Researcher: The target is a phage major capsid protein from Verrucomicrobiota, possibly just one domain of it: MNPNTLKQIEKDIAALAKTLFKQFAKQAEADGKAFLETTKAQTEEWLQELAAGEISEKNFESLVRGERDLAEMTALKQAGLAQVSIDTFTRGVIDIIVNAALAAI

The starting binder is a nanobody: QVQLQESGGGLVQAGGSLRLSCAGSGRTFSKFIMAWFRQAPGKEREFVSSIGRKGNYTVYRDSVKGRFTIARDNAANAVYLQMNSLKPEDTAVYYCAAIDRRTGRKYWGQGTQVTVSS

The two are predicted to dock like this:
């Protein structure tokens, strides 16, 4: 993904973090950006496969959503946030990544 | 339905260049990912390059990176493949394809022959 798409994803992650956590927004933003860093290379590979017609849009979305298991969310866990709140944020970050990637092609 | 017509193929010496064009009729290209594939005799058709609907996302087969450039002009309903530093292994019939992102359906052109002599 190009640098402008990645910057927009980071901006949207920051906005989601502020919406969901308020006083823990900085911790959420850091965790969301770390998750993006961990997953962006594999997501790019799948986006290239989609752009080549090797997989469908549904396959791409399913593959990217499967990356939720890579979410560490260390700062949110150390802040004592409930796992359900962390999972809600993780799903929101994945939605941001999927939508931005699909918009780029 | 979209109909695709390739042009610009031919015979060129190794190290030379060609520019392929693909013109669409019937419908605009702007809803499709556009791609080039190629097929050498006795081989399966292989992906060469694709370009996203807006023209700013591109994918290249590793063996052509740095030598080939894909571009699109949605106003002209056209896609192009600039092929530089051509090698004999680039010899193939080159096909333009329009890919519906949602379904994965491909619409194919008729192909244009590219022959690179040593």
């Amino acid at each position: 993904m190009n640098p402008n798409t990645l910057k927009q994803i980071e901006k949207d992650i920051a906005a989601l973090a502020k919406t969901l956590f308020k006083q823990f927004a900085k911790q959420a933003e850091a965790d969301g950006k770390a998750f993006l860093e961990t997953t962006k290379a594999q997501t790019e590979e799948w986006l290239q496969e989609l752009a080549a017609g090797e997989i469908s849009e549904k396959n791409f979305e399913s593959l990217v959503r499967g990356e939720r298991d890579l979410a560490e969310m260390t700062a949110l866990k150390q802040a004592g946030l409930a796992q359900v709140s962390i999972d809600t944020f993780t799903r929101g970050v994945i939605d941001i990544i999927v939508n931005a990637a699909l918009a780029a092609i | 339905q979209v109909q695709l017509q390739e042009s610009g193929g031919g015979l060129v010496q190794a190290g030379g260049s060609l520019r392929l064009s693909c013109a669409g009729s019937g419908r605009t290209f702007s809803k499709f990912i556009m791609a080039w594939f190629r097929q050498a005799p006795g081989k399966e058709r292989e992906f060469v390059s694709s370009i996203g609907r807006k023209g700013n996302y591109t994918v290249y087969r590793d063996s052509v990176k740095g030598r080939f450039t894909i571009a699109r002009d949605n106003a002209a309903n056209a896609v192009y493949l600039q092929m530089n530093s051509l090698k004999p292994e680039d010899t193939a019939v080159y096909y333009c394809a329009a890919i519906d992102r949602r379904t994965g359906r491909k619409y194919w052109g008729q192909g244009t022959q590219v022959t690179v002599s040593s």

Where do they meet?

Modeller: Mainly at the target's helical stretch from E44 to A52, the following loop with G53, nearby E57, and the chain's end from L102 to I105. The site offers small and hydrophobic side chains, accessible backbone and some acidic groups. Numbering is sequential along each chain, with no antibody scheme. The structures are computed rather than measured, so every effect on binding is a prediction. Each step is compared with the parent, the best design so far.

Researcher: Start with Y57E in CDR2. What does the tyrosine touch?

Modeller: It hydrogen-bonds to target E44 and lies against E44, L47, A51 and I105. Glutamate scores far below the parent, and the binder has no reliable placement. The mutation probably strips cover from a hydrophobic patch while bringing a negative charge near E44.

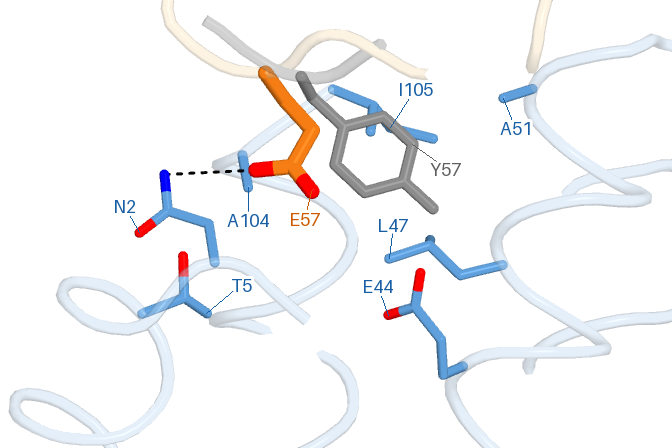
Binder Y57E near target E44, L47, A51 and I105, with the old side chain gray, the new one orange and target residues blue. Dashes in these pictures mark polar contacts in a single prediction; a bond that most other predictions lack is treated as absent in the text.

Researcher: What about V59T, also in CDR2?

Modeller: The valine rests against target Q48. Threonine scores about level, so the parent stays. It only grazes Q48, which suggests that this contact contributes little.

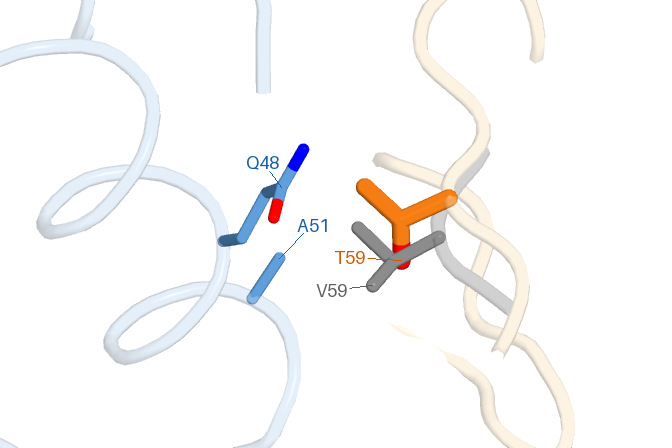
Binder V59T with target Q48 and A51.

Researcher: And G52S, in the same loop?

Modeller: Binder G52 just brushes target I105. Serine is disfavored by the calculation. It presses against I105, and binder N56 and R101 gain hydrogen bonds to the backbone of target A104 and I105, respectively. However, binder R53 loses its hydrogen bonds and packing with I105. The added side chain may crowd the target's end out of its earlier fit.

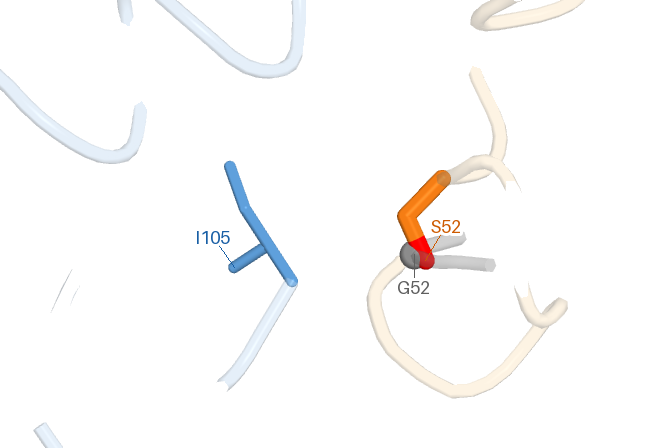
Binder G52S beside target I105.

Researcher: How does Y57L fare?

Modeller: It replaces the tyrosine spanning target E44, L47, A51 and I105, and is far inferior by the score. No dependable complex emerges. Hydrophobicity alone seems insufficient, as leucine lacks the ring's reach and broad face.

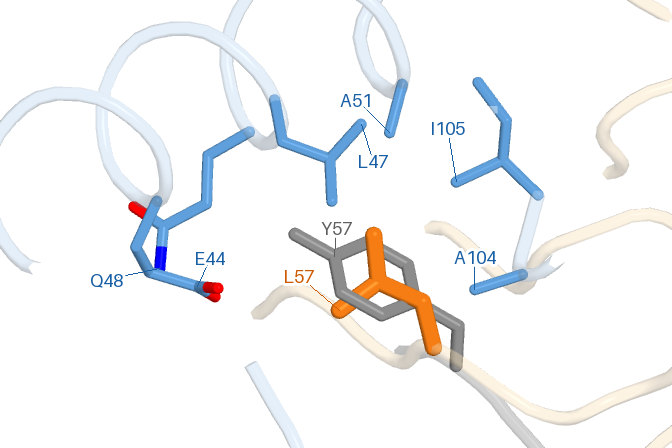
Binder Y57L near target E44, L47, A51 and I105.

Researcher: What happens with S50M?

Modeller: Binder S50, at the base of CDR2, hydrogen-bonds to the backbone of target A51. Methionine is expected to hurt badly, and the binding geometry becomes uncertain. It cannot donate that bond and is probably too long for such a close approach.

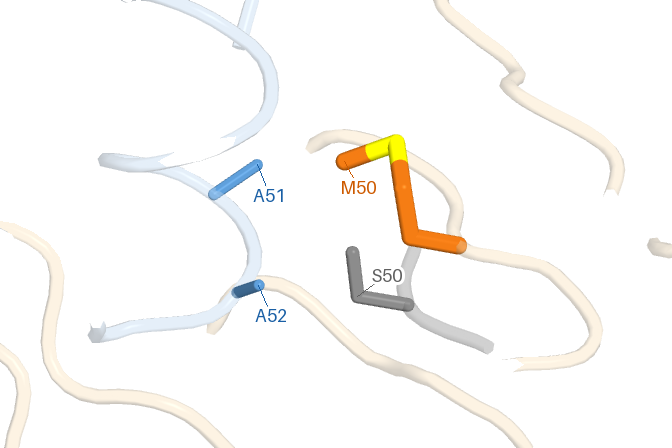
Binder S50M with target A51 and A52.

Researcher: Take I33Q, R53K and Y57W together.

Modeller: Binder I33, in CDR1, touches target A51. R53 lies against target I105 and hydrogen-bonds to its backbone, while Y57 covers the patch beside E44. The combination scores about the same, and the parent is retained.

Q33 bonds to the backbone of A51, K53 has no lasting contact, and W57 covers A51 and I105 without the E44 bond. Binder R101 gains a bond to the I105 backbone and R102 a salt bridge to target E57, while binder V59 leaves Q48 and I99 leaves target G53. Gains may offset losses. Another large aromatic appears tolerable at 57, at least in this company.

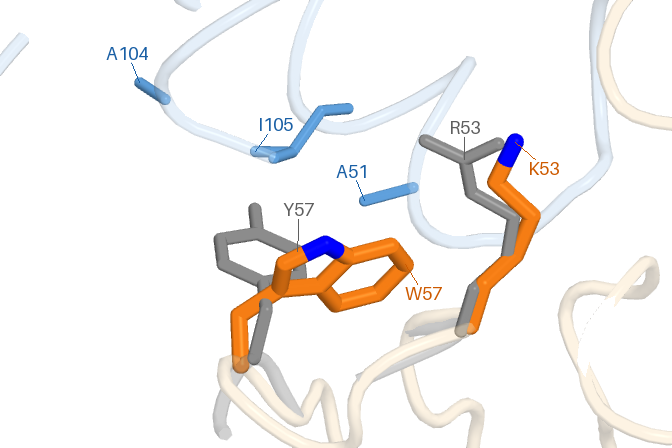
Binder Y57W and R53K near target A51, A104 and I105, with the old binder laid onto the new pose.

Researcher: And Y57D?

Modeller: Again the starting point is the ring over target L47, A51 and I105, with its bond to E44. Aspartate is strongly disfavored by the calculation, and the model cannot settle on a placement. Short and acidic, it presumably covers little of the patch and may repel E44.

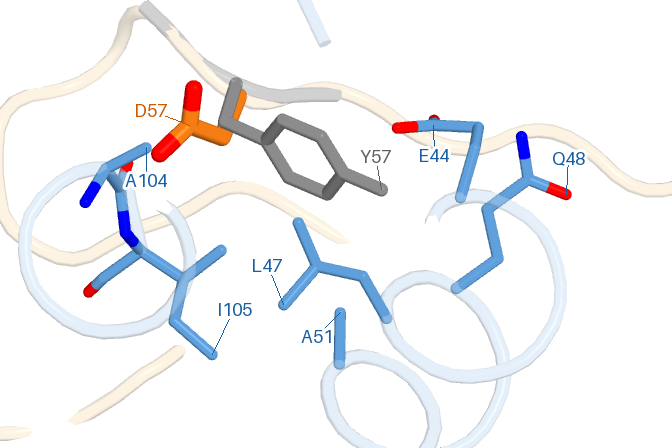
Binder Y57D laid onto the parent's pose, near target E44, L47, A51 and I105.

Researcher: What about S50Y with R102Q and K106G?

Modeller: Binder S50 bonds to the backbone of target A51. In CDR3, R102 skims target E57, and K106 touches target G53 and bonds to its backbone. This variant scores far below the parent, with no trustworthy arrangement. Crowding at 50 would fit the methionine result, but the three effects cannot be separated.

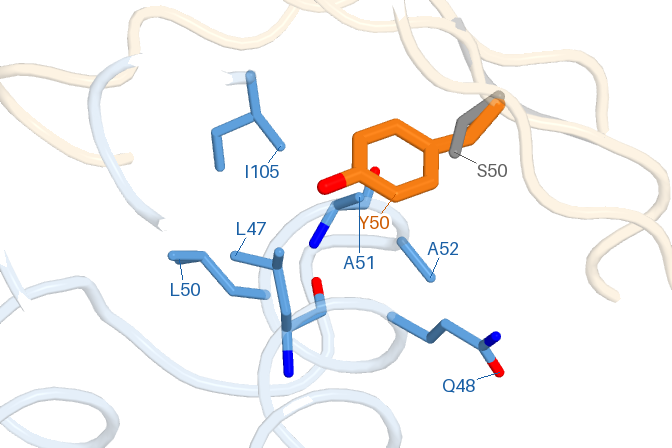
Binder S50Y laid onto the parent's pose, near target L50, A51 and A52.

Researcher: What does K106A do alone?

Modeller: It removes the lysine that lies against target G53 and bonds to its backbone. Alanine is inferior by the score and makes no steady contact. Binder I33 gains contact with target I105, Y57 bonds to the Q48 backbone, and R101 trades packing with target L50 for L102. These shifts apparently do not replace the lysine's hold on the loop.

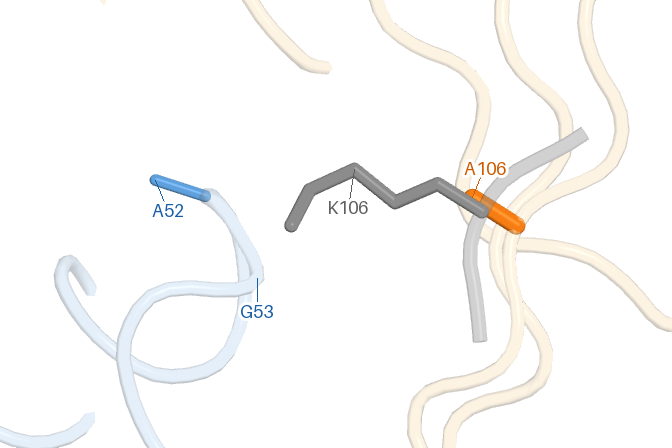
Binder K106A with target A52 and G53.

Researcher: How about R53G?

Modeller: Binder R53 contacts target I105 through packing and hydrogen bonds, including one between the backbones. Glycine scores above the parent, so this becomes the new parent. It only brushes I105, while binder R101 gains a bond to the I105 backbone and loses contact with target L50. Removing one arginine may let the other engage the target's end, though the contacts do not fully explain the gain.

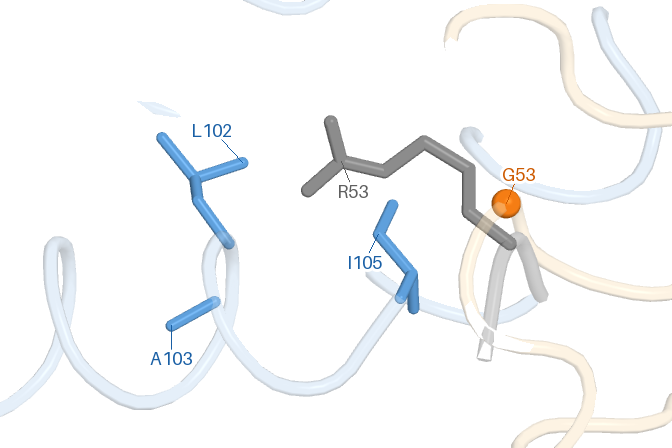
Binder R53G near target L102, A103 and I105.

Researcher: Then R101Y, in CDR3?

Modeller: Binder R101 now has a salt bridge and a backbone-to-backbone bond with target E57, bonds to the backbone of L102 and I105, and leans on I105. Tyrosine is expected to hurt greatly here, and no convincing pose is found. With binder 53 already glycine, the mutation may remove the main polar hold on the target's end.

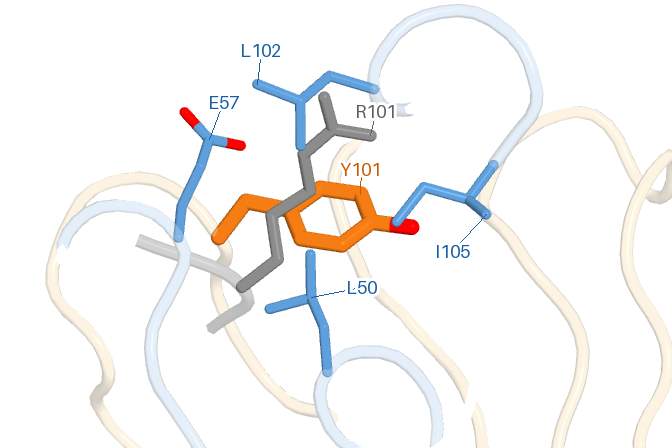
Binder R101Y laid onto the parent's pose, near target L50, E57, L102 and I105.

Researcher: And I33V?

Modeller: The binder's isoleucine sits against target A51. Valine scores below the parent. It still touches A51, so the contacts offer no clear explanation.

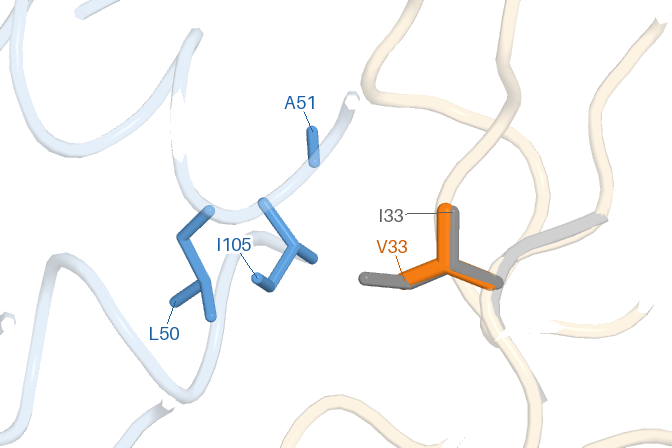
Binder I33V with target L50, A51 and I105.

Researcher: What about G104A in CDR3?

Modeller: Binder G104 lightly touches target G53 and S56. Alanine is favored by the calculation and joins R53G in the parent. It nestles against target G53 and I55. The methyl group probably fills a small gap and may also steady CDR3.

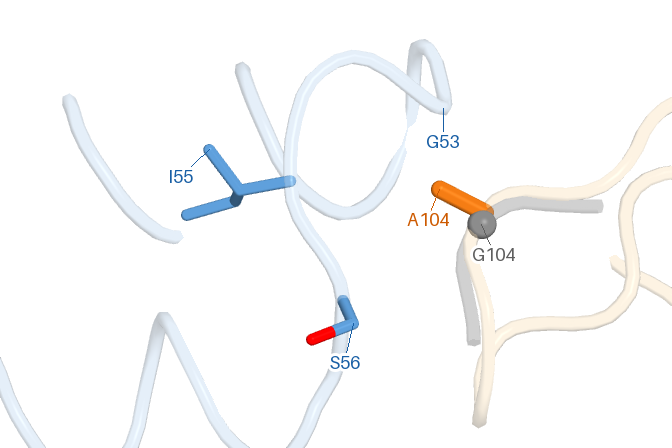
Binder G104A beside target G53, I55 and S56.

Researcher: Now combine I33V, G53R and R101Y.

Modeller: In this parent, binder I33 touches target A51 and I105, binder G53 grazes I105, and R101 links target E57 with L102 and I105. The combination is superior by the score, and all three mutations carry forward.

V33 keeps both contacts. The restored R53 lies against I105 and bonds to the backbone of L102 and I105. Y101 spreads across target L50, E57, L102 and I105, keeping the backbone bond to E57 but not the salt bridge. Binder R102 gains a backbone bond to E57, and K54 loses its bond to the target A103 backbone.

I33V and R101Y each scored below their parent alone, so context matters. Plausibly R53 takes over the hydrogen bonding at the target's end, freeing position 101 for an aromatic. Binder A104 is also present now, and no single mutation can take the credit.

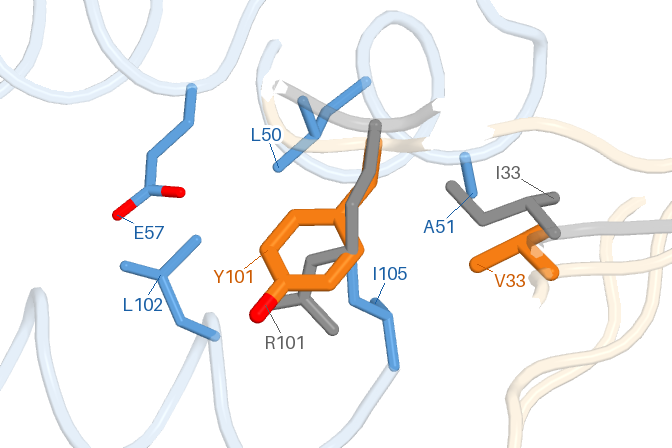
Binder R101Y and I33V with target L50, A51, E57, L102 and I105.

Researcher: What about R53F, N56P and A104S?

Modeller: Binder R53 holds target L102 and I105, N56 skims target N2 and A104, and binder A104 rests against target G53. The set is heavily disfavored by the calculation, leaving the pose unresolved. Phenylalanine cannot supply arginine's side-chain hydrogen bonds, which would fit the earlier trouble with Y101 when R53 was absent. Proline could also distort CDR2, and serine adds polarity at a packing site, so the cause remains open.

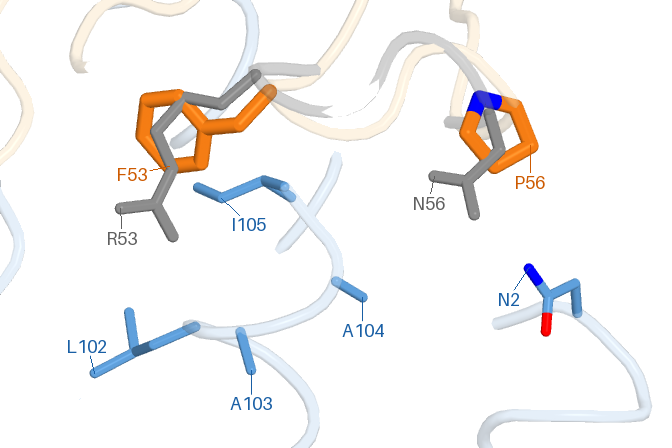
Binder R53F and N56P laid onto the parent's pose, near target N2, L102, A104 and I105.

Researcher: And S50P, G52F and I99V?

Modeller: Binder S50 bonds to the target A51 backbone, G52 brushes target I105, and I99 in CDR3 touches target A52 and G53. Together the mutations score far below the parent.

P50 touches A51 without the bond, F52 contacts target L47, A104 and I105, and V99 keeps only A52. Binder Y57 leaves L47 and A51 for target M1 and N2, while R53 loses its bond to L102. The new ring may displace Y57, although its effect is not isolated.

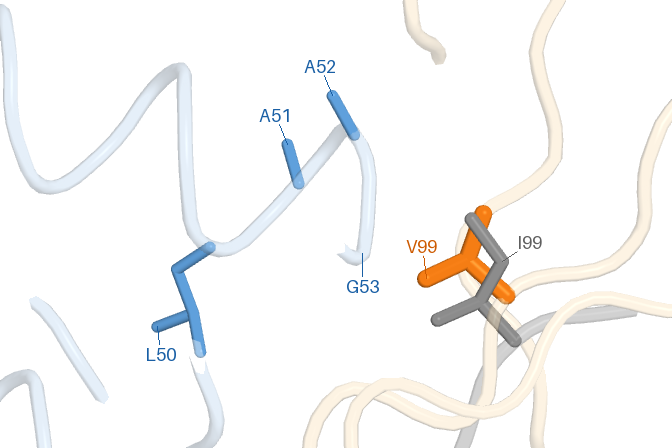
Binder I99V near target A51, A52 and G53.

Researcher: Which design comes out best overall?

Modeller: The one carrying I33V, R101Y and G104A, with the original arginine back at 53. It scores far above the start, and its predicted interface is confident: QVQLQESGGGLVQAGGSLRLSCAGSGRTFSKFVMAWFRQAPGKEREFVSSIGRKGNYTVYRDSVKGRFTIARDNAANAVYLQMNSLKPEDTAVYYCAAIDYRTARKYWGQGTQVTVSS

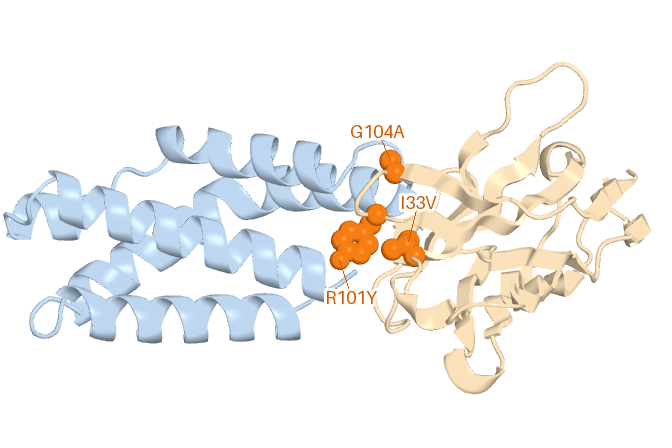
The whole final complex, with the target pale blue, the binder pale orange and the side chains that differ from the start as orange spheres.

Researcher: What does this target want from a binder?

Modeller: The predictions favor a large aromatic at binder 57 over target L47, A51 and I105, with small residues at 50 and 52, where S50 bonds to the A51 backbone. Around target A52 and G53, the preferred design has hydrophobic F47 and I99, a compact alanine at 104, and K106 reaching the backbone. Binder V33 adds packing, though valine is favored only in combination.

The predictions also favor an arginine at binder 53 or 101 that can hydrogen-bond to the target's end. The best arrangement pairs R53 with Y101, whose ring covers target L50, L102 and I105, while the backbone of binder 101 and 102 bonds to target E57. They argue against acidic residues or leucine at 57, added bulk at 50 or 52, trimming K106, and losing both of those arginines.